A binder for this site has to satisfy three kinds of chemistry at once: the backbone of an exposed strand, a patch of aromatic and aliphatic side chains, and charges of both signs around it. The target is a bacterial mRNA interferase toxin of the RelE/StbE family, from a type II toxin-antitoxin system, and the binder is a nanobody. All structures here are modelled, and every reported effect rests on a computed assessment of the interface, not on measurement.

Target sequence: MVLYKTPSFIRAAKQLIKKNPYISNDFKNTLEKLAEDPFDAQLKTHKLKGRLFGSYACSVNYEIRIIFQLIKDDDKREKIILFEGIGTHDNVY

Starting nanobody, numbered sequentially along the chain: QVQLQESGGGLVMTGGSLRLSCAVSGRTSSNYAVAWFRQAPGKEREFVSGMFVRVGYPYSADSVKDRFTISRDKTKNTVYLQMNSLKPEDTAVYYCAARSPYDVSGGEEPEEYDYWGQGTQVTVSS

This is the structural model for those sequences.
């Protein structure tokens, strides 16, 4: 999987880790699992509705979610994960 | 190995529109993030809008996202910035910039971009 990261995702992730250093390992492990299989059962990945239609959310832990899209590039025969956001349930939905 | 050339700048009245173009040439990978920055006199370059060109996914500064739209034409290797409802504070030199093909992260800081065009002047008068 090829990983694309938006500026807003990068900013949110840096701020979140700065305020909560204890989630660093969970965040790293979540990204590794997403790169291997975005539908791994431990990720609790689900489709979003409404204004986030077409995106998915997964769990870093019980509180923190990552919002992303899955894009298939048929021309290059590659799958892309595009990270859109990260934060608590109330902040990302 | 990537060259960028901006065009489409000019003088426009408040409330008017312009479309800037950024022609991308050189190595033909479409993995670059292309972004528009602007610099007003006496100010630092500021991020305006960017795109992951391969997937056509835009990201814009909050201050312009309702008025400016970034797009691309893959067949012409060109990225566009449509600027609507222009205001005098939009007056600046507009630069397009591209990020290395091995880093598919979008960035809002000029230091994160490897290739730069020469800029095109946009002037918005009252």
């Amino acid at each position: 999987m090829v990983l694309y990261k938006t500026p807003s995702f990068i900013r949110a992730a840096k701020q979140l880790i700065k305020k909560n250093p204890y989630i660093s390992n969970d965040f790293k492990n979540t990204l590794e699992k997403l790169a291997e299989d975005p539908f791994d059962a431990q990720l609790k990945t689900h489709k979003l509705k409404g204004r986030l239609f077409g995106s998915y959310a997964c769990s870093v832990n019980y509180e923190i979610r990552i919002i992303f899209q899955l894009i298939k590039d048929d021309d290059k025969r590659e799958k892309i994960i595009l990270f859109e956001g990260i934060g608590t349930h109330d902040n990302v939905y | 190995q990537v060259q960028l050339q901006e065009s489409g700048g000019g003088l426009v009245m408040t409330g008017g529109s312009l479309r800037l173009s950024c022609a991308v040439s050189g190595r033909t990978s479409s993995n670059y993030a292309v972004a528009w920055f602007r610099q007003a006199p006496g100010k630092e370059r500021e991020f305006v809008s960017g795109m992951f060109v391969r997937v056509g996914y835009p990201y814009s500064a909050d201050s312009v996202k309702d008025r400016f739209t970034i797009s691309r034409d893959k067949t012409k290797n060109t990225v566009y910035l449509q600027m609507n409802s222009l205001k005098p504070e939009d007056t600046a030199v507009y630069y397009c910039a591209a990020r290395s093909p091995y880093d598919v992260s979008g960035g809002e800081e000029p230091e994160e971009y490897d290739y730069w065009g020469q800029g095109t002047q946009v002037t918005v008068s009252s």

In the starting design, CDR2 residues F52, V55 and Y57 cover a patch formed by target Y4, T6, I71 and L82, while binder R54 pairs with target D73 and E78. In CDR3, V104 and G106 make backbone hydrogen bonds with target K5, and E108 pairs with target R11. All changes are made in the binder, and each variant is compared with the reference, the best design so far.

The first variant changes Y to R at position 32, R to L at 99 and V to I at 104, and is predicted to be harmful. Of these, only V104 had steady contacts, with target Y4 and K5. The variant has no reliable pose, so the cause is unclear.

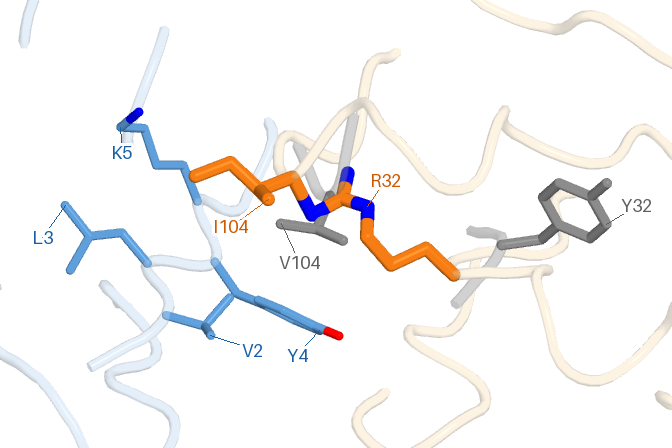
V to I at 104 and Y to R at 32 near target V2, L3, Y4 and K5, with old side chains gray, new ones orange and target residues blue. Only one of the repeated predictions is pictured each time, with dashes for its possible hydrogen bonds; a bond that most other predictions lack is treated as absent in the text.

With S to R at position 105 and E to D at 108, computed binding goes down. The model cannot place this binder confidently. Arginine may be repelled by the nearby target K5, and the shorter aspartate may struggle to reach target R11.

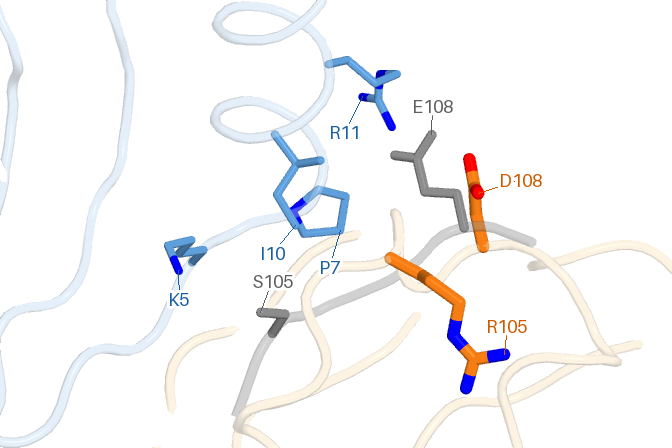
E to D at 108 and S to R at 105, with target K5, P7, I10 and R11.

Changing R to L at position 99 and V to P at 104 is computed to be favorable. P104 keeps valine's contacts with target Y4 and K5 and adds target V2, perhaps because its ring reshapes the loop. L99 stays out of contact, while binder S30 and N31 now touch target K76 and Y4, respectively. Both changes enter the reference.

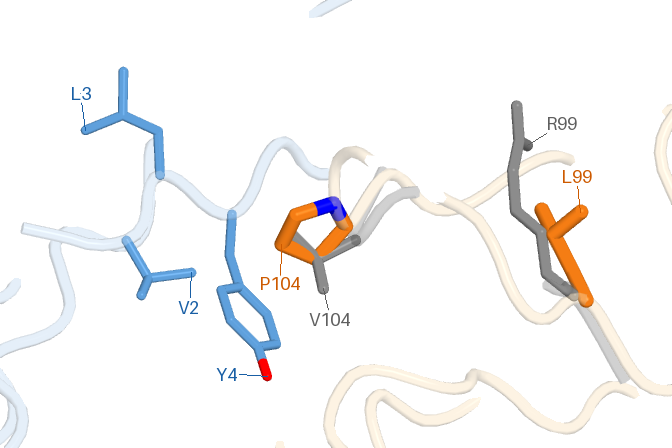
V to P at 104 and R to L at 99, with target V2, L3 and Y4.

A variant with S to G at position 105 and G to E at 106 ranks lower. E106 lies against target R11, but the backbone bonds from positions 104 and 106 to target K5 disappear, as does P104's contact with target Y4. A new bond from binder Y102 to that lysine's backbone apparently cannot compensate.

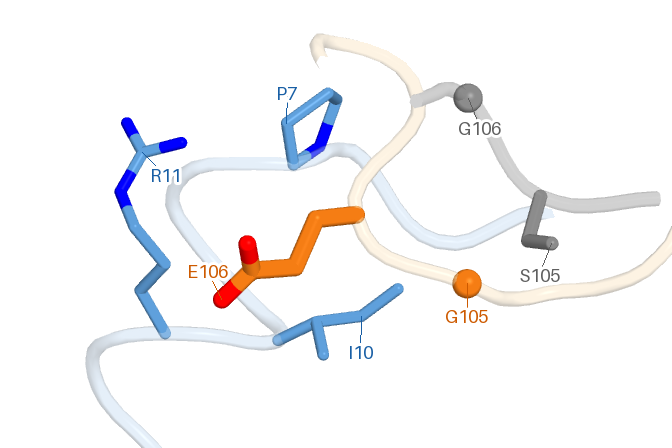
G to E at 106 and S to G at 105 near target P7, I10 and R11, with the old binder laid onto the new pose.

With Y to R at position 102, P to I at 104 and G to L at 106, computed binding goes up sharply. Where tyrosine had no steady contact, R102 bonds to the backbone of target M1 and rests on V2. Isoleucine has the backbone NH that proline lacks, and I104 bonds with both L3 and K5 of the target strand. L106 keeps its backbone bond and covers target P7, while binder Y59 gains target S8 and R11. Fuller pairing along the strand plausibly explains the gain, though no single change can be credited. All three join the reference.

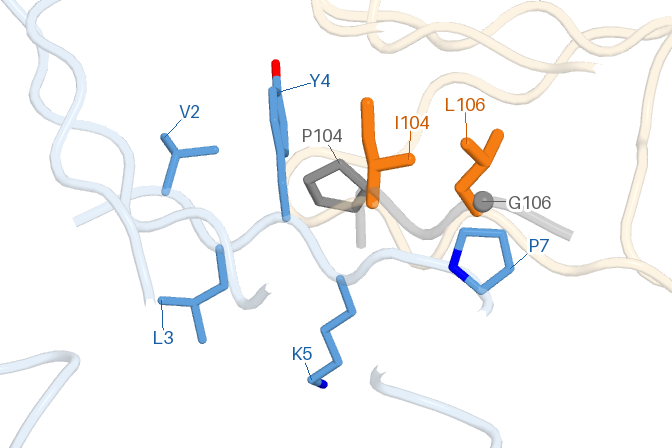
P to I at 104 and G to L at 106, with target V2, L3, Y4, K5 and P7.

Combining R to K at position 54, S to T at 105 and L to G at 106 is predicted to be very harmful. K54 preserves both salt bridges but no longer packs against target K76, E78 or I80, suggesting that arginine offers more than charge. T105 contacts target I10, but G106 gives up target P7, and binder Y59 and R102 lose hydrogen bonds.

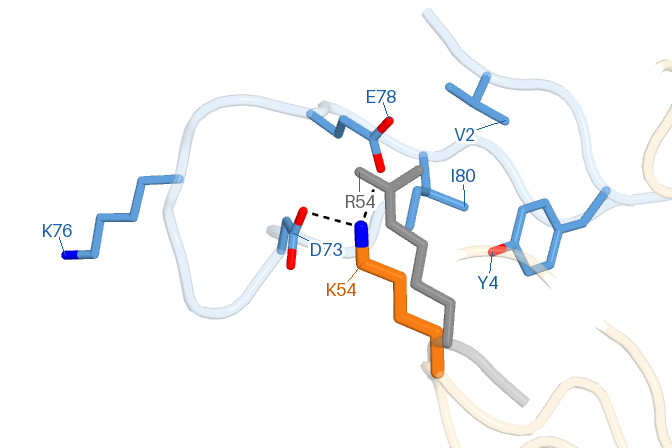
R to K at 54, with target Y4, D73, K76, E78 and I80.

The pair R to K at position 102 and I to V at 104 ranks far lower. K102 has no steady contact, and both V104 and binder D103 lose their hold on target L3. These conservative changes seem enough to loosen one end of the strand pairing.

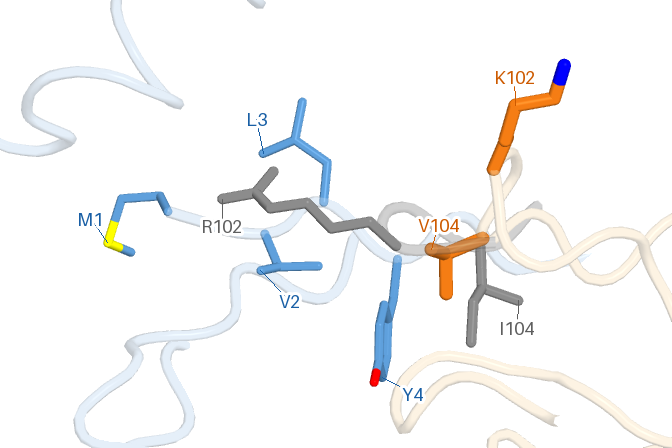
I to V at 104 and R to K at 102, with target M1, V2, L3 and Y4.

Changing F to T at position 52, R to I at 102 and D to W at 103 is computed to be strongly unfavorable. No dependable pose emerges. The variant removes the ring covering target Y4, K5, T6 and L82, along with two side chains that bonded to the target backbone, and any of these losses could matter.

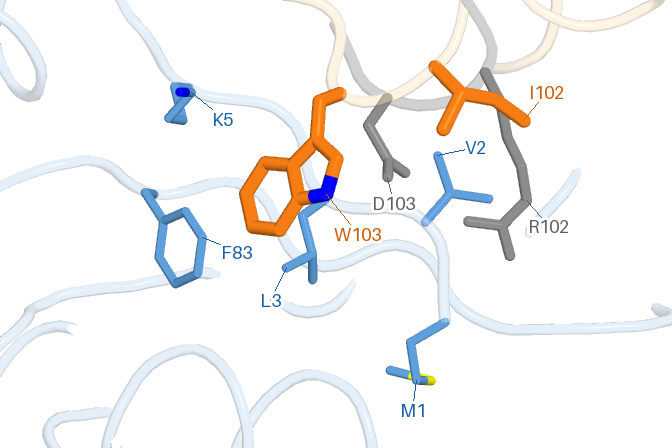
D to W at 103 and R to I at 102, with target M1, V2, L3, K5 and F83.

With P to T at position 58, S to D at 105 and L to G at 106, computed binding goes down. Position 58 stays off the target. D105 forms a salt bridge with target K5, which serine only grazed. However, G106 leaves target P7 and binder Y59 loses target S8 and R11, which may outweigh the new bridge.

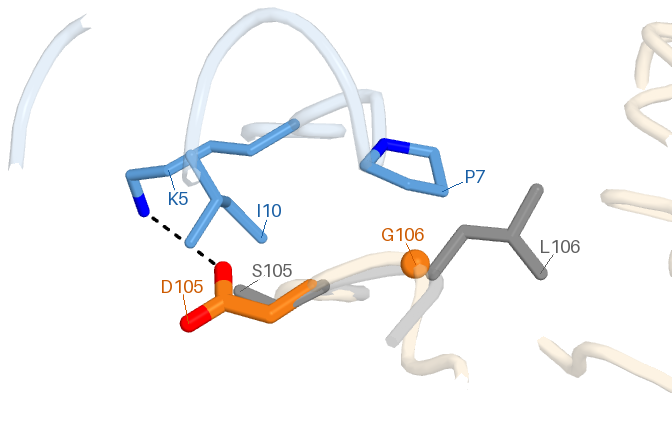
L to G at 106 and S to D at 105, with target K5, P7 and I10.

A variant with R to S at position 102, S to D at 105 and L to G at 106 ranks much lower. The bridge to target K5 appears again, but S102 reaches neither M1 nor V2 of the target. The steeper fall than in the previous variant points toward position 102, although the two also differ at 58.

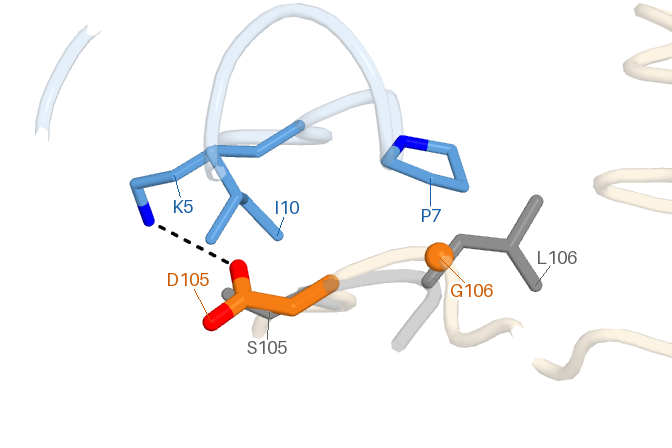
L to G at 106 and S to D at 105 beside target K5, P7 and I10.

Changing R to N at position 54 and L to S at 106 is predicted to be strongly harmful. Neutral N54 hydrogen-bonds to target Y4 and D73 but cannot replace the two salt bridges. S106 loses the backbone bond with target K5 and only brushes P7, so both CDR2 and CDR3 give up contacts.

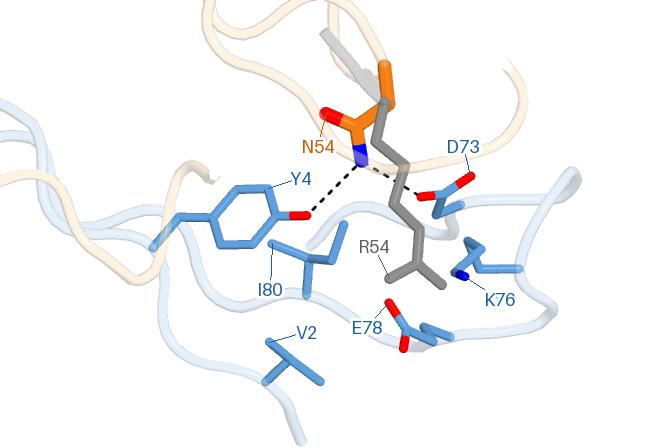
R to N at 54, with target Y4, D73, K76, E78 and I80.

The combination of R to E at position 102 and L to A at 106 is computed to be unfavorable. E102 loses the bond to target M1 and just skims V2. A106 retains target K5 and P7, perhaps softening the loss, yet binder Y59 again lets go of target S8 and R11. Leucine's bulk may help position that neighboring tyrosine.

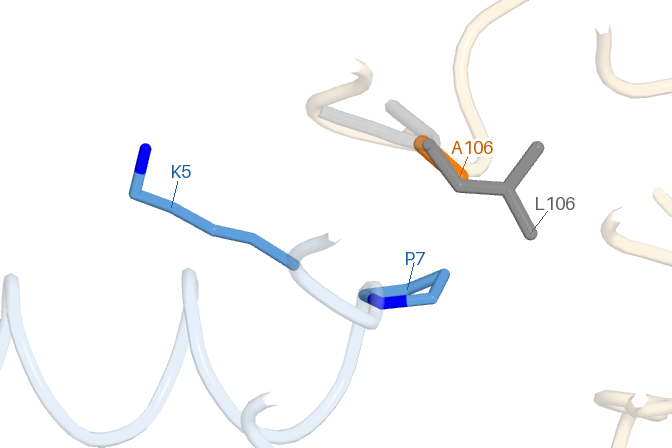
L to A at 106, with target K5 and P7.

With N to K at position 31 and Y to T at 59, computed binding drops steeply. The pose is uncertain. In the reference, N31 hydrogen-bonds to target Y4, and Y59 spans target P7, S8 and R11, a reach that threonine probably lacks.

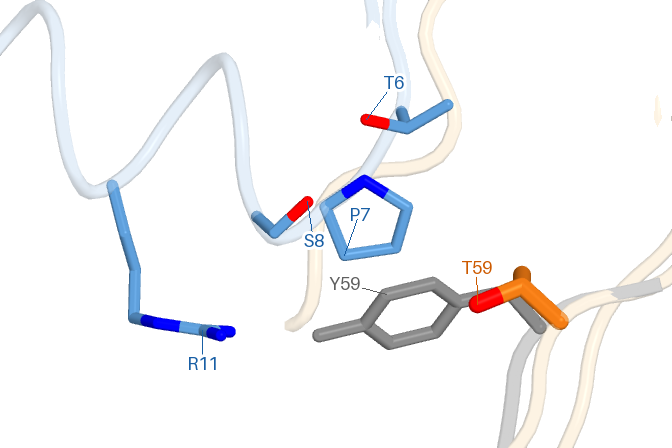
Y to T at 59, with target T6, P7, S8 and R11.

The changes D to Y at position 103 and S to I at 105 rank far lower. The model finds no trustworthy arrangement. Losing aspartate's hydrogen bond to the backbone of target L3 could be responsible, as could crowding by two larger side chains.

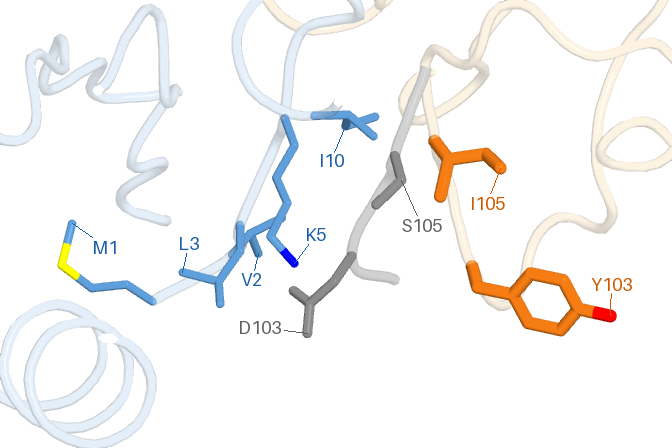
D to Y at 103 and S to I at 105 near target M1, V2, L3, K5 and I10, with the variant laid onto the earlier design's pose.

Changing F to L at position 52 and D to G at 103 is predicted to be very harmful. Again the binder cannot be placed with confidence. Leucine lacks the flat ring that covered the patch around target Y4, and glycine has no side chain to bond with target L3. Since small and large replacements at 103 both accompany losses, crowding alone seems an incomplete explanation.

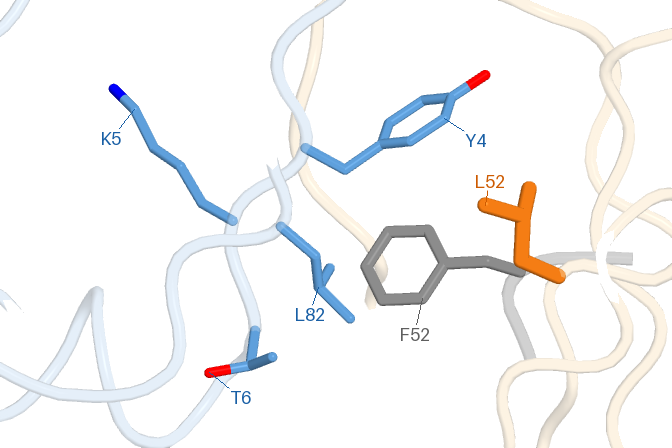
F to L at 52, with target Y4, K5, T6 and L82.

With S to T at position 100 and S to D at 105, computed binding goes up. T100, like serine, has no steady contact. D105 forms a salt bridge with target K5 and packs against it and I10, this time with binder R102 and L106 in place. That charge pairing is the likelier source of the gain, though it is not tested alone. Both changes pass into the reference.

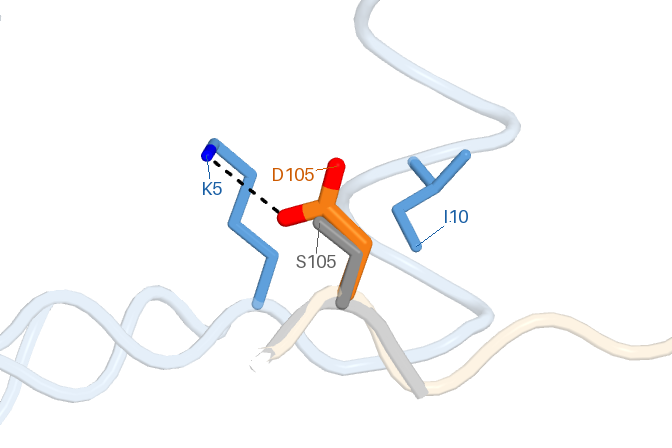
S to D at 105, with target K5 and I10.

A variant with S to N at position 30 and D to K at 105 is computed to be strongly unfavorable. It has no reliable pose. S30 only grazed target K76, so suspicion falls on K105, which replaces the partner of target K5 with a like charge, echoing the earlier arginine there.

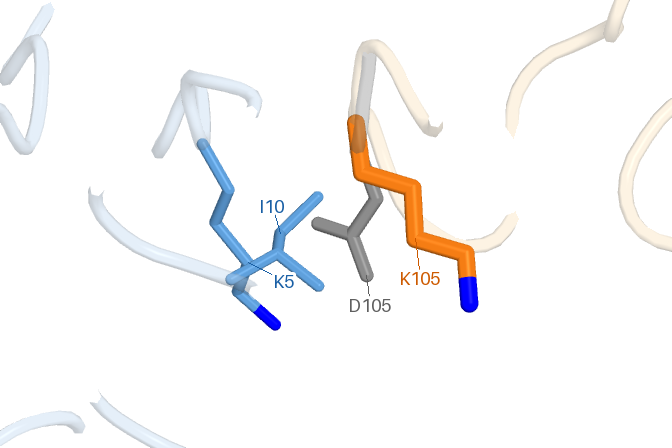
D to K at 105, with target K5 and I10.

The best design overall carries L99, T100, R102, I104, D105 and L106. It ranks far above the start, with a confidently predicted interface.

Final sequence: QVQLQESGGGLVMTGGSLRLSCAVSGRTSSNYAVAWFRQAPGKEREFVSGMFVRVGYPYSADSVKDRFTISRDKTKNTVYLQMNSLKPEDTAVYYCAALTPRDIDLGEEPEEYDYWGQGTQVTVSS

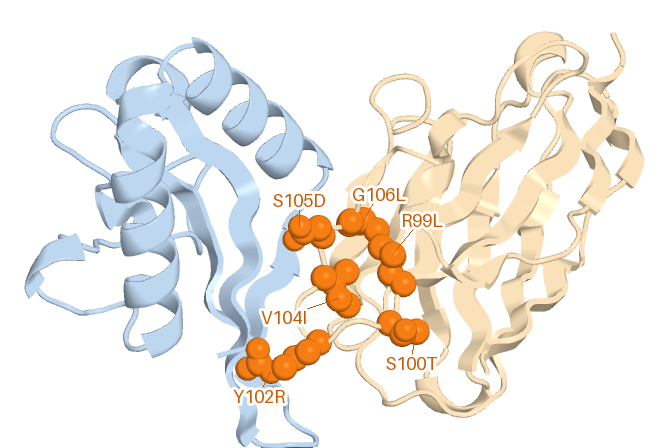
The final complex, with the target pale blue, the binder pale orange and side chains that differ from the start as orange spheres.

For this target, the predictions favor a CDR3 that pairs along the N-terminal strand. That means arginine at 102 and aspartate at 103 to bond with the backbone of target M1 and L3, isoleucine at 104 against target Y4, an acid at 105 facing target K5, leucine at 106 over target P7, and glutamate at 108 for target R11. In CDR2, they favor keeping aromatic F52, Y57 and Y59 and aliphatic V55 on the target surface, with R54 bridging target D73 and E78. They disfavor positive charge at 105, smaller side chains at 52, 54, 59 or 106, and replacing R102 or D103. Because the changes come in groups, these preferences are inferences from recurring patterns.